Mutations in an antibody Fv designed against SdpR

The target was the transcriptional repressor SdpR from Alphaproteobacteria.

Target sequence: MFEKIHNHSVMDSKKLDLVFSALSDATRRGILANLALGERTVHELTAAFDISQPAVSRHLRVLDSAGLVKREKRGRETFVTAATETAAEAAHWLAHYVDFWTAHFDQMDAILTKQKERPDDR

Starting Fv, numbered sequentially along each chain: VH: EVQLVQSGAEVKKPGASVKVSCKASGYTFTRSDIHWVRQAPGQGLEWIGGIEPYKGSTKYRRKFQGRVTMTADTSTSTVYMELSSLRSEDTAVYYCTRVGIEDVFPFFDYWGQGTLVTVSS VL: DVQVTQSPSSLSASVGDRVTITCRSSQSISQFFGFNHLSWYLHKPGKAPQLLIYGASYRASGVPDRFSGSGSGTDFTLTISSLQPEDFATYYCLQLYDGLFTFGQGTKVEIK

The predicted pose of the binder on its target:
């Protein structure tokens, strides 16, 4: 099981922890959904949520640290795009893990999004 | 209740422009993209593009780049789609639709009633 | 550009039949933990399209259990386990990749 994951892509335990922690929050998942629609500014993302711009910026730092977004300052605006390579690696790891334990894999989102404290417990 | 109400049917000549409106209600207008989809007679659904209503940022299918302009008016909660240099193959029903989000998944959750645009000589 | 092909283009079936419609993308669209930005819509003449499935496999609110979706990467399937008279419609998959939405060409389901 774990050798297949290691052979196809290497993601250390620390990086994996960052990804799961980043995805455990509903606002951060909503930010990623907005970025699936294309590049957004921090101001556009703030308008999409009922929270302050400093709170949005804090969420973006968590996503950036996990390698899930990229930020680029252009003049007075900061532009944000999704970075999907790290998420694909984590998804491969989780899919094999879930298949091992359950013999029947539901969509990984359903497992992760239904558990509030799962990523932080590791 | 979320509603998207579009302007009425249009008849246009080739080379003209058409501007279709989509008035949104029942939710916070600036939180959700509005996208446009059309269906020509006997054809399938075709995505045209979308607009982020807070800043007015747009993305268009390449086929329509240079002919389509989408704008948003936050004071009236209304999006407009203007298609220029009309051809007979632009005859279609045009729908506005709201982008809903569940977790990481965007999708089209609410649709306008459709606006028939007929382009004929 | 990503191209999306549905199969079959049309089918005829009886009430109670199991119906399977496939959607194939020219490039993999898997993202975040195998998340696929693929949705399925039902469209009847004179009505706006109706969301059935999002995220490849999640039923939208109010959609009956007979509708299910599966697949990942490039190959996706909509299954209607027991076709009902109200399921006569054209079905579309919709893919989101790199900020661009692409519809499949549609599958018309006719009830005998």
């Amino acid at each position: 099981m774990f050798e297949k994951i290691h052979n196809h892509s290497v993601m250390d335990s620390k990086k994996l922890d960052l990804v799961f922690s980043a995805l455990s929050d509903a606002t951060r998942r909503g930010i990623l959904a907005n970025l699936a629609l294309g590049e957004r500014t921090v101001h556009e993302l703030t308008a999409a949520f009922d929270i302050s711009q400093p709170a949005v910026s804090r969420h973006l730092r968590v996503l950036d640290s996990a390698g899930l977004v990229k930020r680029e300052k252009r003049g007075r605006e900061t532009f944000v795009t999704a970075a999907t390579e790290t998420a694909a690696e984590a998804a491969h790891w989780l899919a094999h893990y879930v298949d091992f334990w359950t013999a029947h894999f539901d969509q990984m989102d359903a497992i992760l999004t239904k558990q509030k404290e799962r990523p932080d417990d590791r | 209740e979320v509603q998207l109400v579009q302007s009425g049917a249009e008849v246009k000549k080739p080379g003209a422009s058409v501007k279709v409106s989509c008035k949104a209600s029942g939710y916070t207008f600036t939180r959700s993209d509005i996208h446009w989809v059309r269906q020509a007679p006997g054809q399938g659904l075709e995505w045209i593009g979308g607009i982020e209503p807070y800043k007015g940022s747009t993305k268009y299918r390449r086929k329509f780049q240079g002919r389509v302009t989408m704008t948003a008016d936050t004071s009236t909660s209304t999006v407009y789609m203007e298609l220029s240099s009309l051809r007979s193959e632009d005859t279609a029903v045009y729908y506005c639709t709201r982008v809903g989000i569940e977790d990481v998944f965007p999708f089209f959750d609410y649709w306008g009633q459709g606006t028939l645009v007929t382009v004929s000589s | 550009d990503v191209q999306v092909t549905q199969s079959p283009s049309s089918l005829s079936a009886s009430v109670g039949d199991r119906v399977t419609i496939t959607c194939r993308s020219s490039q993999s669209i898997s993202q975040f933990f195998g998340f696929n930005h693929l949705s399925w819509y039902l469209h009847k003449p004179g009505k706006a399209p109706q969301l059935l499935i999002y995220g490849a496999s999640y039923r939208a609110s109010g959609v009956p259990d007979r509708f299910s979706g599966s697949g990942s990467g490039t190959d996706f399937t909509l299954t209607i386990s027991s076709l009902q008279p109200e399921d006569f419609a054209t079905y579309y998959c919709l893919q989101l990749y790199d900020g661009l939405f692409t519809f499949g060409q549609g599958t018309k389901v006719e009830i005998k």

All structures and outcomes here were predicted rather than measured, and real binding may differ.

The first design, VH P106L + VL G99H, was predicted to bind better than the starting Fv and became the template. VL G99 had only grazed target A36, L37 and G38, whereas the histidine hydrogen-bonded to the backbone of A36 and G38 and rested against L37 and G38. VH L106 kept the proline's contact with target L37 and added A33, although VH V99 lost L37. Both mutations added contact, so either could have supplied the gain.

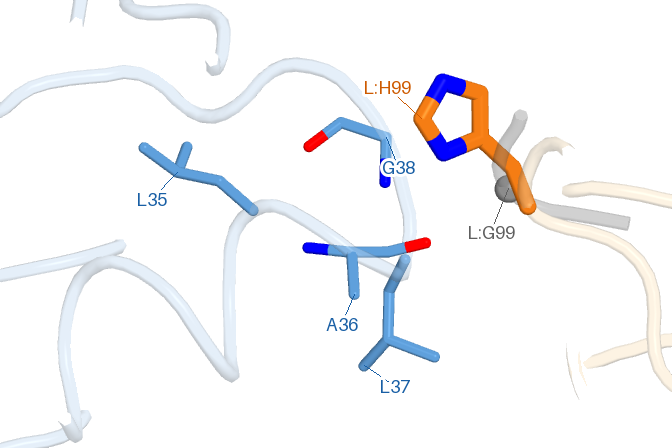
VL G99H beside target L35, A36, L37 and G38, with the old residue in gray, the new one in orange and the target in blue. Here and below, any dashes link polar atoms that lie close in one sampled model; the text counts only contacts that most of the models share.

The affinity of VH S57T + VH L106P was estimated to be close to that of the template, which stayed in place. Threonine kept the serine's hydrogen bond to target E44. The restored proline gave up target A33, while VH V99 regained target L37. This suggested that VL H99 had provided most of the earlier gain, unless the threonine was offsetting a loss.

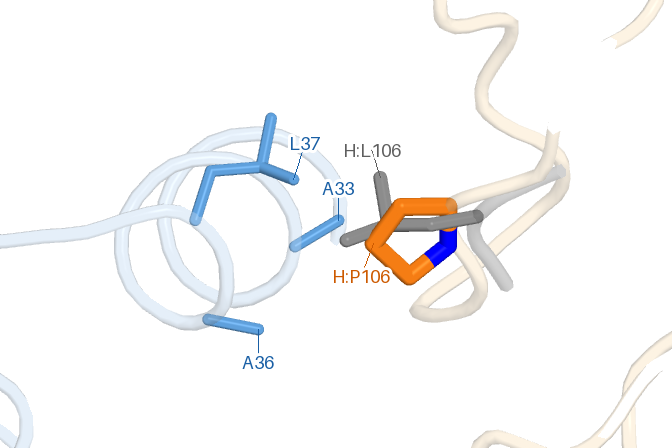
VH L106P with target A33, A36 and L37.

Relative to the template, VH R31I + VL H99I made the modelled interaction weaker and was dropped. VH I31 still touched target A48 but lost the arginine's salt bridge to D50. VL I99 retained target L37 without the backbone hydrogen bonds to A36 and G38. Hydrophobic contact apparently could not replace polar pairing at one or both sites.

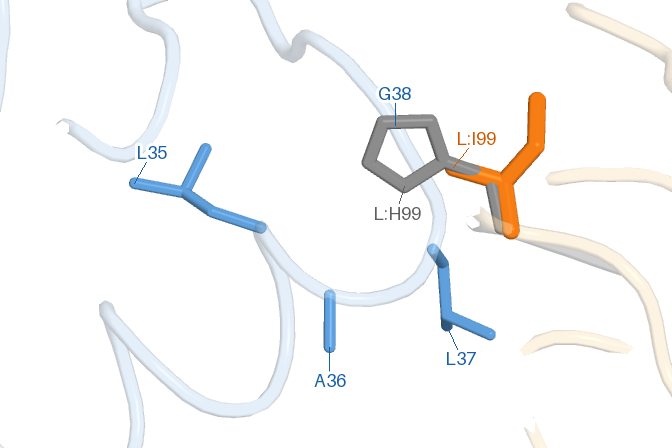
VL H99I with target L35, A36, L37 and G38.

With VH E52D, the Fv's predicted hold on the target was far weaker, and the glutamate was kept. VH E52 had lain against target R40 and E44, despite sharing the latter's charge, and the aspartate design could not be placed reliably on the target. Because the mutation preserved charge, the glutamate's extra reach was probably what mattered.

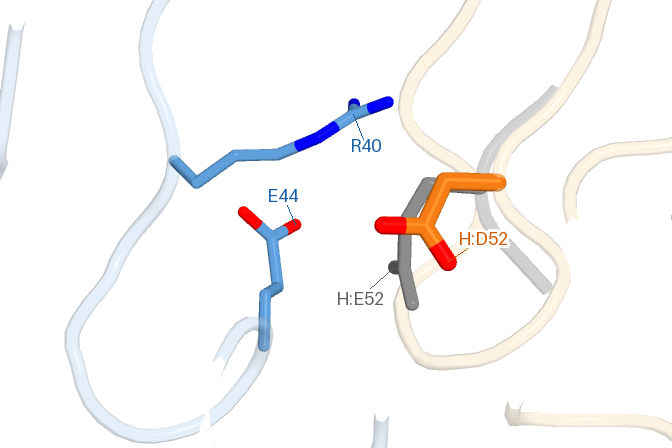
VH E52D with target R40 and E44.

For VL I29L, computed binding held steady, and the template was unchanged. Neither isoleucine nor leucine made a consistent contact with the target, which fitted a neutral exchange between similar side chains.

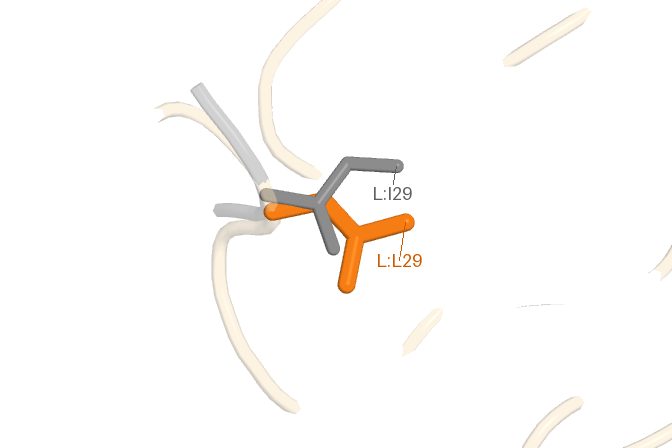
VL I29L, with no target residue near enough to be drawn.

With VH S57H + VH I101Y + VH L106Y + VL F101M, the complex was expected to be far less stable, and none of these mutations was retained. VH H57 still hydrogen-bonded to target E44 and reached F79, and the tyrosines together covered target A33, N34, A36 and L37. However, VL M101 nearly lost the phenylalanine's contact with target L37, and VL F33 shifted from target F20 and A90 toward L32 and A87. The added bulk may have disturbed the VL packing, but no single mutation could be blamed.

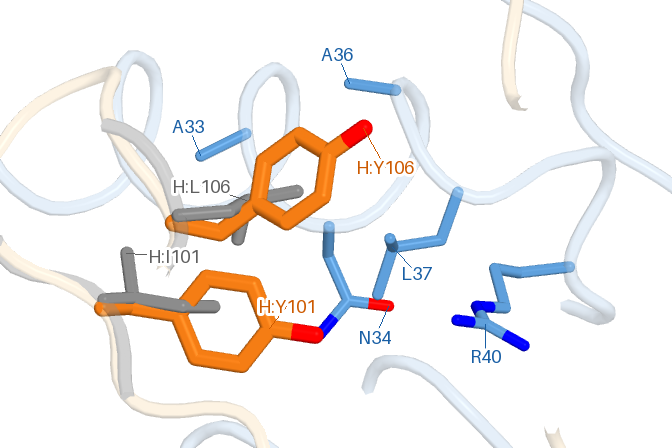
VH I101Y + VH L106Y with target A33, N34, A36, L37 and R40.

VH T30M + VH S57G + VH D103I + VH V104M was predicted to bind far worse and was discarded. In the template, VH S57 hydrogen-bonded to target E44, VH D103 formed a salt bridge with target R29, and VH V104 lay against that arginine. VH T30 only brushed target A47 and A48. No dependable binding position emerged for the mutant, so the removal of the hydroxyl and the negative charge was only a possible explanation.

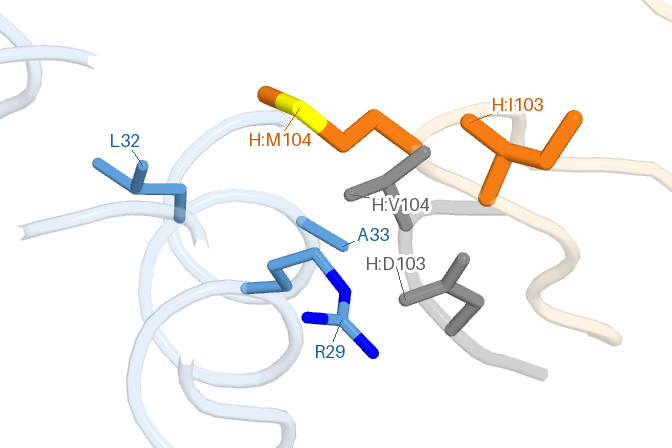
VH D103I + VH V104M with target R29, L32 and A33.

The estimated affinity of VH T30M + VH E52D + VH Y54R + VL L96G was far below the template's, so it was set aside. It removed the VH Y54 ring from target H43, E44 and A47, and the VL L96 side chain from target A36. The resulting complex was too uncertain for new contacts to be read. VH E52D had been very damaging alone and could have accounted for the result.

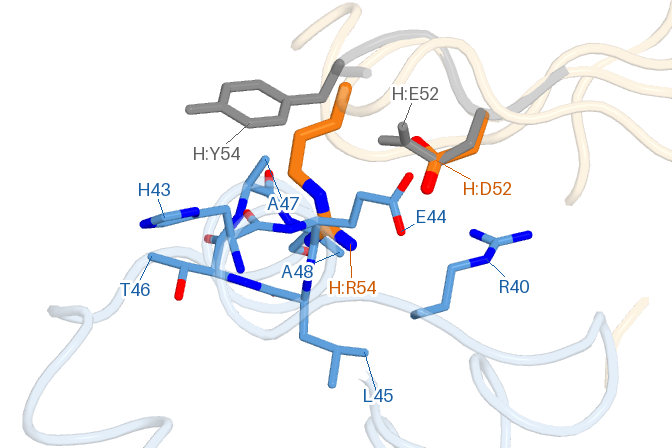
VH E52D + VH Y54R, laid onto the template's pose, with target R40 and H43 through A48.

VH K55G strengthened the modelled interaction and was carried into the template. The lysine had leaned on target E44 and formed a salt bridge with E77, while glycine scarcely reached E44. In exchange, VH S57 gained a backbone hydrogen bond to target E44, VH V99 met target L37, and VL H99 settled against target A36. Glycine's small size and backbone freedom may have let CDR-H2 seat more closely, outweighing the lost salt bridge.

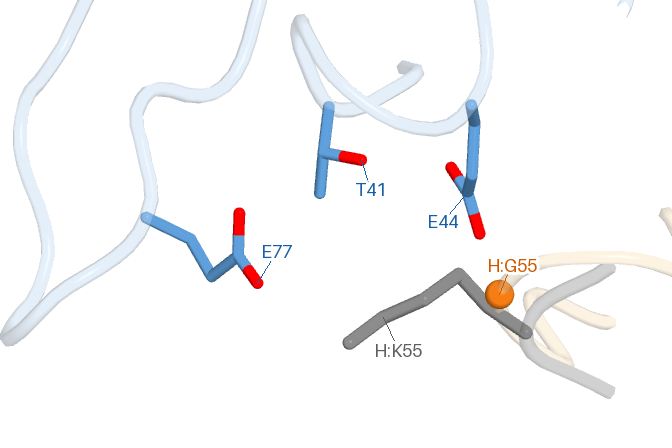
VH K55G with target T41, E44 and E77.

In the VH D33W design, the computed hold on the target was much weaker, and the aspartate stayed. Tryptophan lay against target L37 and R40 but could not reproduce the salt bridge to R40. VH E52 also lost target R40, VH V99 lost target L37, and the backbone hydrogen bond between VH S57 and target E44 disappeared. The site appeared to suit a small acid, with a large ring crowding its neighbors.

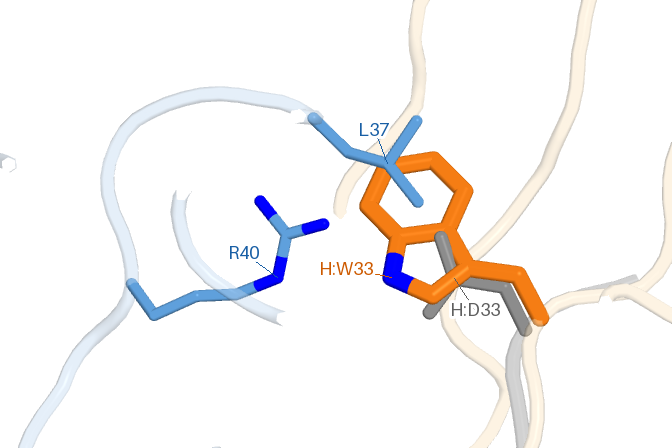
VH D33W with target L37 and R40.

For VH G55H + VH L106Y, predicted binding deteriorated sharply, and the template was retained. Histidine replaced the glycine near target E44, and tyrosine replaced the leucine on target A33 and L37. No trustworthy pose was available to explain the loss. Both designs carrying VH L106Y had fared badly, hinting at limited room, although that mutation was not tested alone.

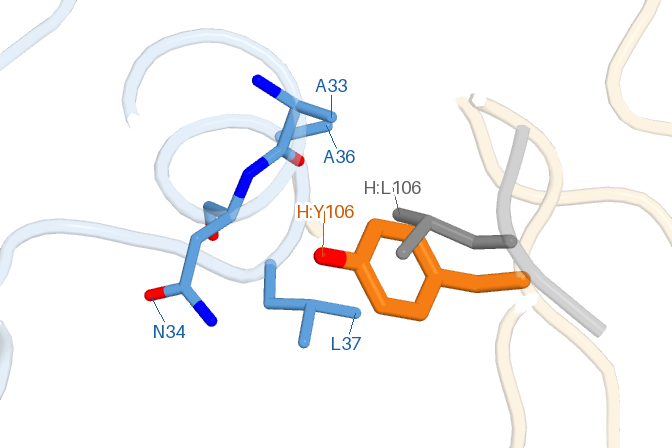
VH L106Y with target A33, N34, A36 and L37.

VH S57H + VH D103Q + VL L96Y + VL H99M was expected to give a much less stable complex and was not adopted. VL Y96 gained a hydrogen bond to the backbone of target A36, but VL M99 lost the histidine's hydrogen bonds and touched only target G38. VH H57 lacked the backbone hydrogen bond to target E44. VH Q103 reduced the salt bridge with target R29 to a hydrogen bond, and VH V104 came away from that arginine. These losses together probably outweighed what the tyrosine added.

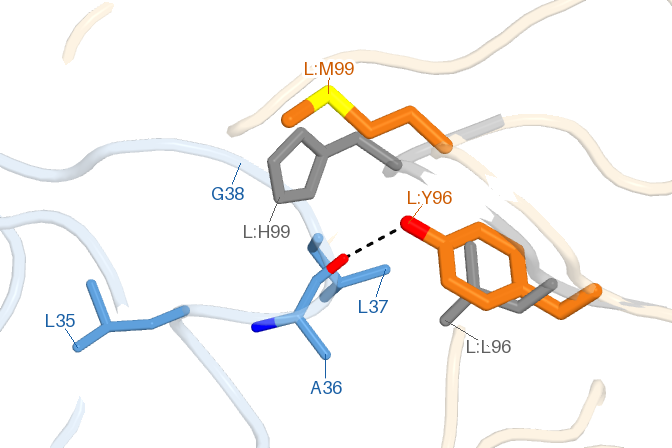
VL L96Y + VL H99M with target L35, A36, L37 and G38.

VH Y54L + VH G55N was predicted to bind much worse and was rejected. Its placement on the target was unresolved, leaving the new contacts unknown. Leucine may have been a poor substitute for the flat ring across target H43, E44 and A47, or asparagine may have restricted the loop where glycine had helped.

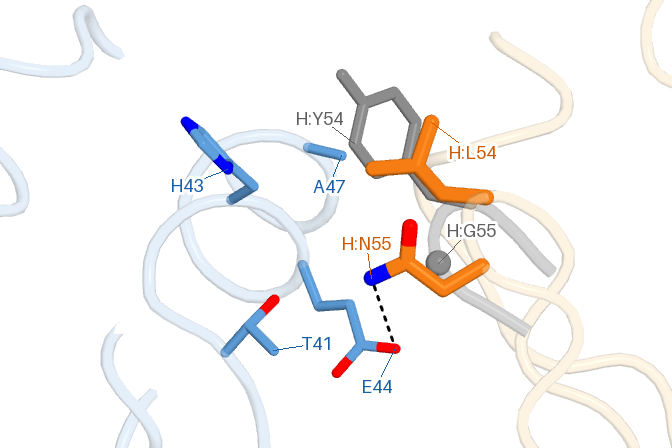
VH Y54L + VH G55N with target T41, H43, E44 and A47.

The affinity of VH R31K + VH I101L + VL G34F + VL H37F was estimated to be higher than the template's, and these mutations were kept. VH K31 traded the arginine's hydrogen bond to the backbone of target A48 for a salt bridge with D50, a pairing the arginine had made in earlier templates. VH L101 contacted target G30 and F49 instead of A33. VL G34 and H37 had hardly reached the target, whereas the phenylalanines packed against target L94 and A36, respectively. Neighboring VL F35 also engaged target L32 and A33, while VH D103 and L106 lost packing against target R29 and A33, respectively. Broader hydrophobic coverage by CDR-L1 plausibly helped, but the individual contributions were not separated.

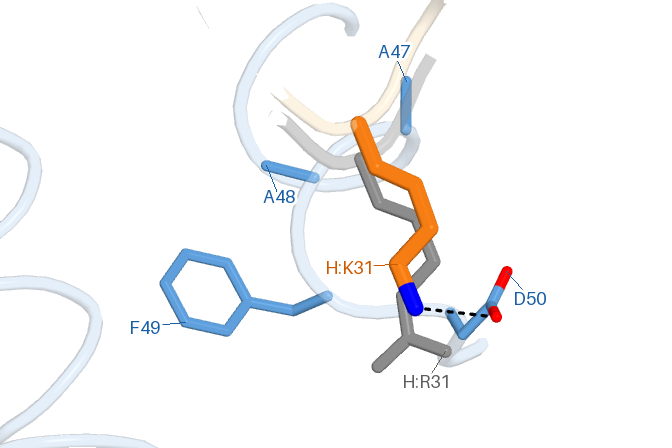
VH R31K with target A47, A48, F49 and D50.

The best design overall was VH R31K + VH K55G + VH I101L + VH P106L + VL G34F + VL H37F + VL G99H. It was predicted to bind far better than the starting Fv, and its interface was modelled with confidence.

Final sequence: VH: EVQLVQSGAEVKKPGASVKVSCKASGYTFTKSDIHWVRQAPGQGLEWIGGIEPYGGSTKYRRKFQGRVTMTADTSTSTVYMELSSLRSEDTAVYYCTRVGLEDVFLFFDYWGQGTLVTVSS VL: DVQVTQSPSSLSASVGDRVTITCRSSQSISQFFFFNFLSWYLHKPGKAPQLLIYGASYRASGVPDRFSGSGSGTDFTLTISSLQPEDFATYYCLQLYDHLFTFGQGTKVEIK

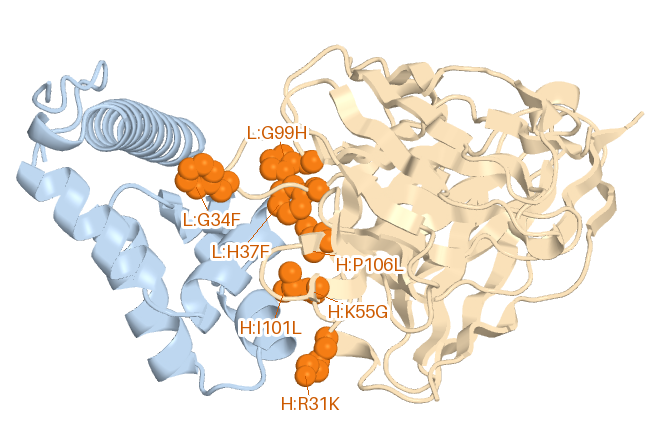
The whole final complex, with the target in pale blue, the Fv in pale orange and the side chains that differ from the start as orange spheres.

Against SdpR, the predictions favored a broad hydrophobic surface alongside well-placed polar groups. Phenylalanines at VL 32 to 35 and 37 covered target residues including F20, L23, L32, A36 and L94. VH V99, VH L106 and VL F101 surrounded target L37, VH L101 reached target F49, and histidine at VL 99 hydrogen-bonded to the backbone of target A36 and G38. On the polar side, the preferred residues were a base at VH 31 for target D50, aspartate at VH 33 and glutamate at VH 52 for target R40, and tyrosine at VH 54, glycine at VH 55 and a small hydroxyl side chain at VH 57 around target E44.

The clearest changes to avoid, each tested alone, were shortening VH E52 and replacing VH D33 with a bulky aromatic. Combined mutations also argued, less firmly, against tyrosine at VH 106, histidine at VH 57, and the loss of VH Y54, VH D103 or VL H99. Larger side chains that added contacts were generally disfavored when the design also gave up established hydrogen bonds or salt bridges without replacing them.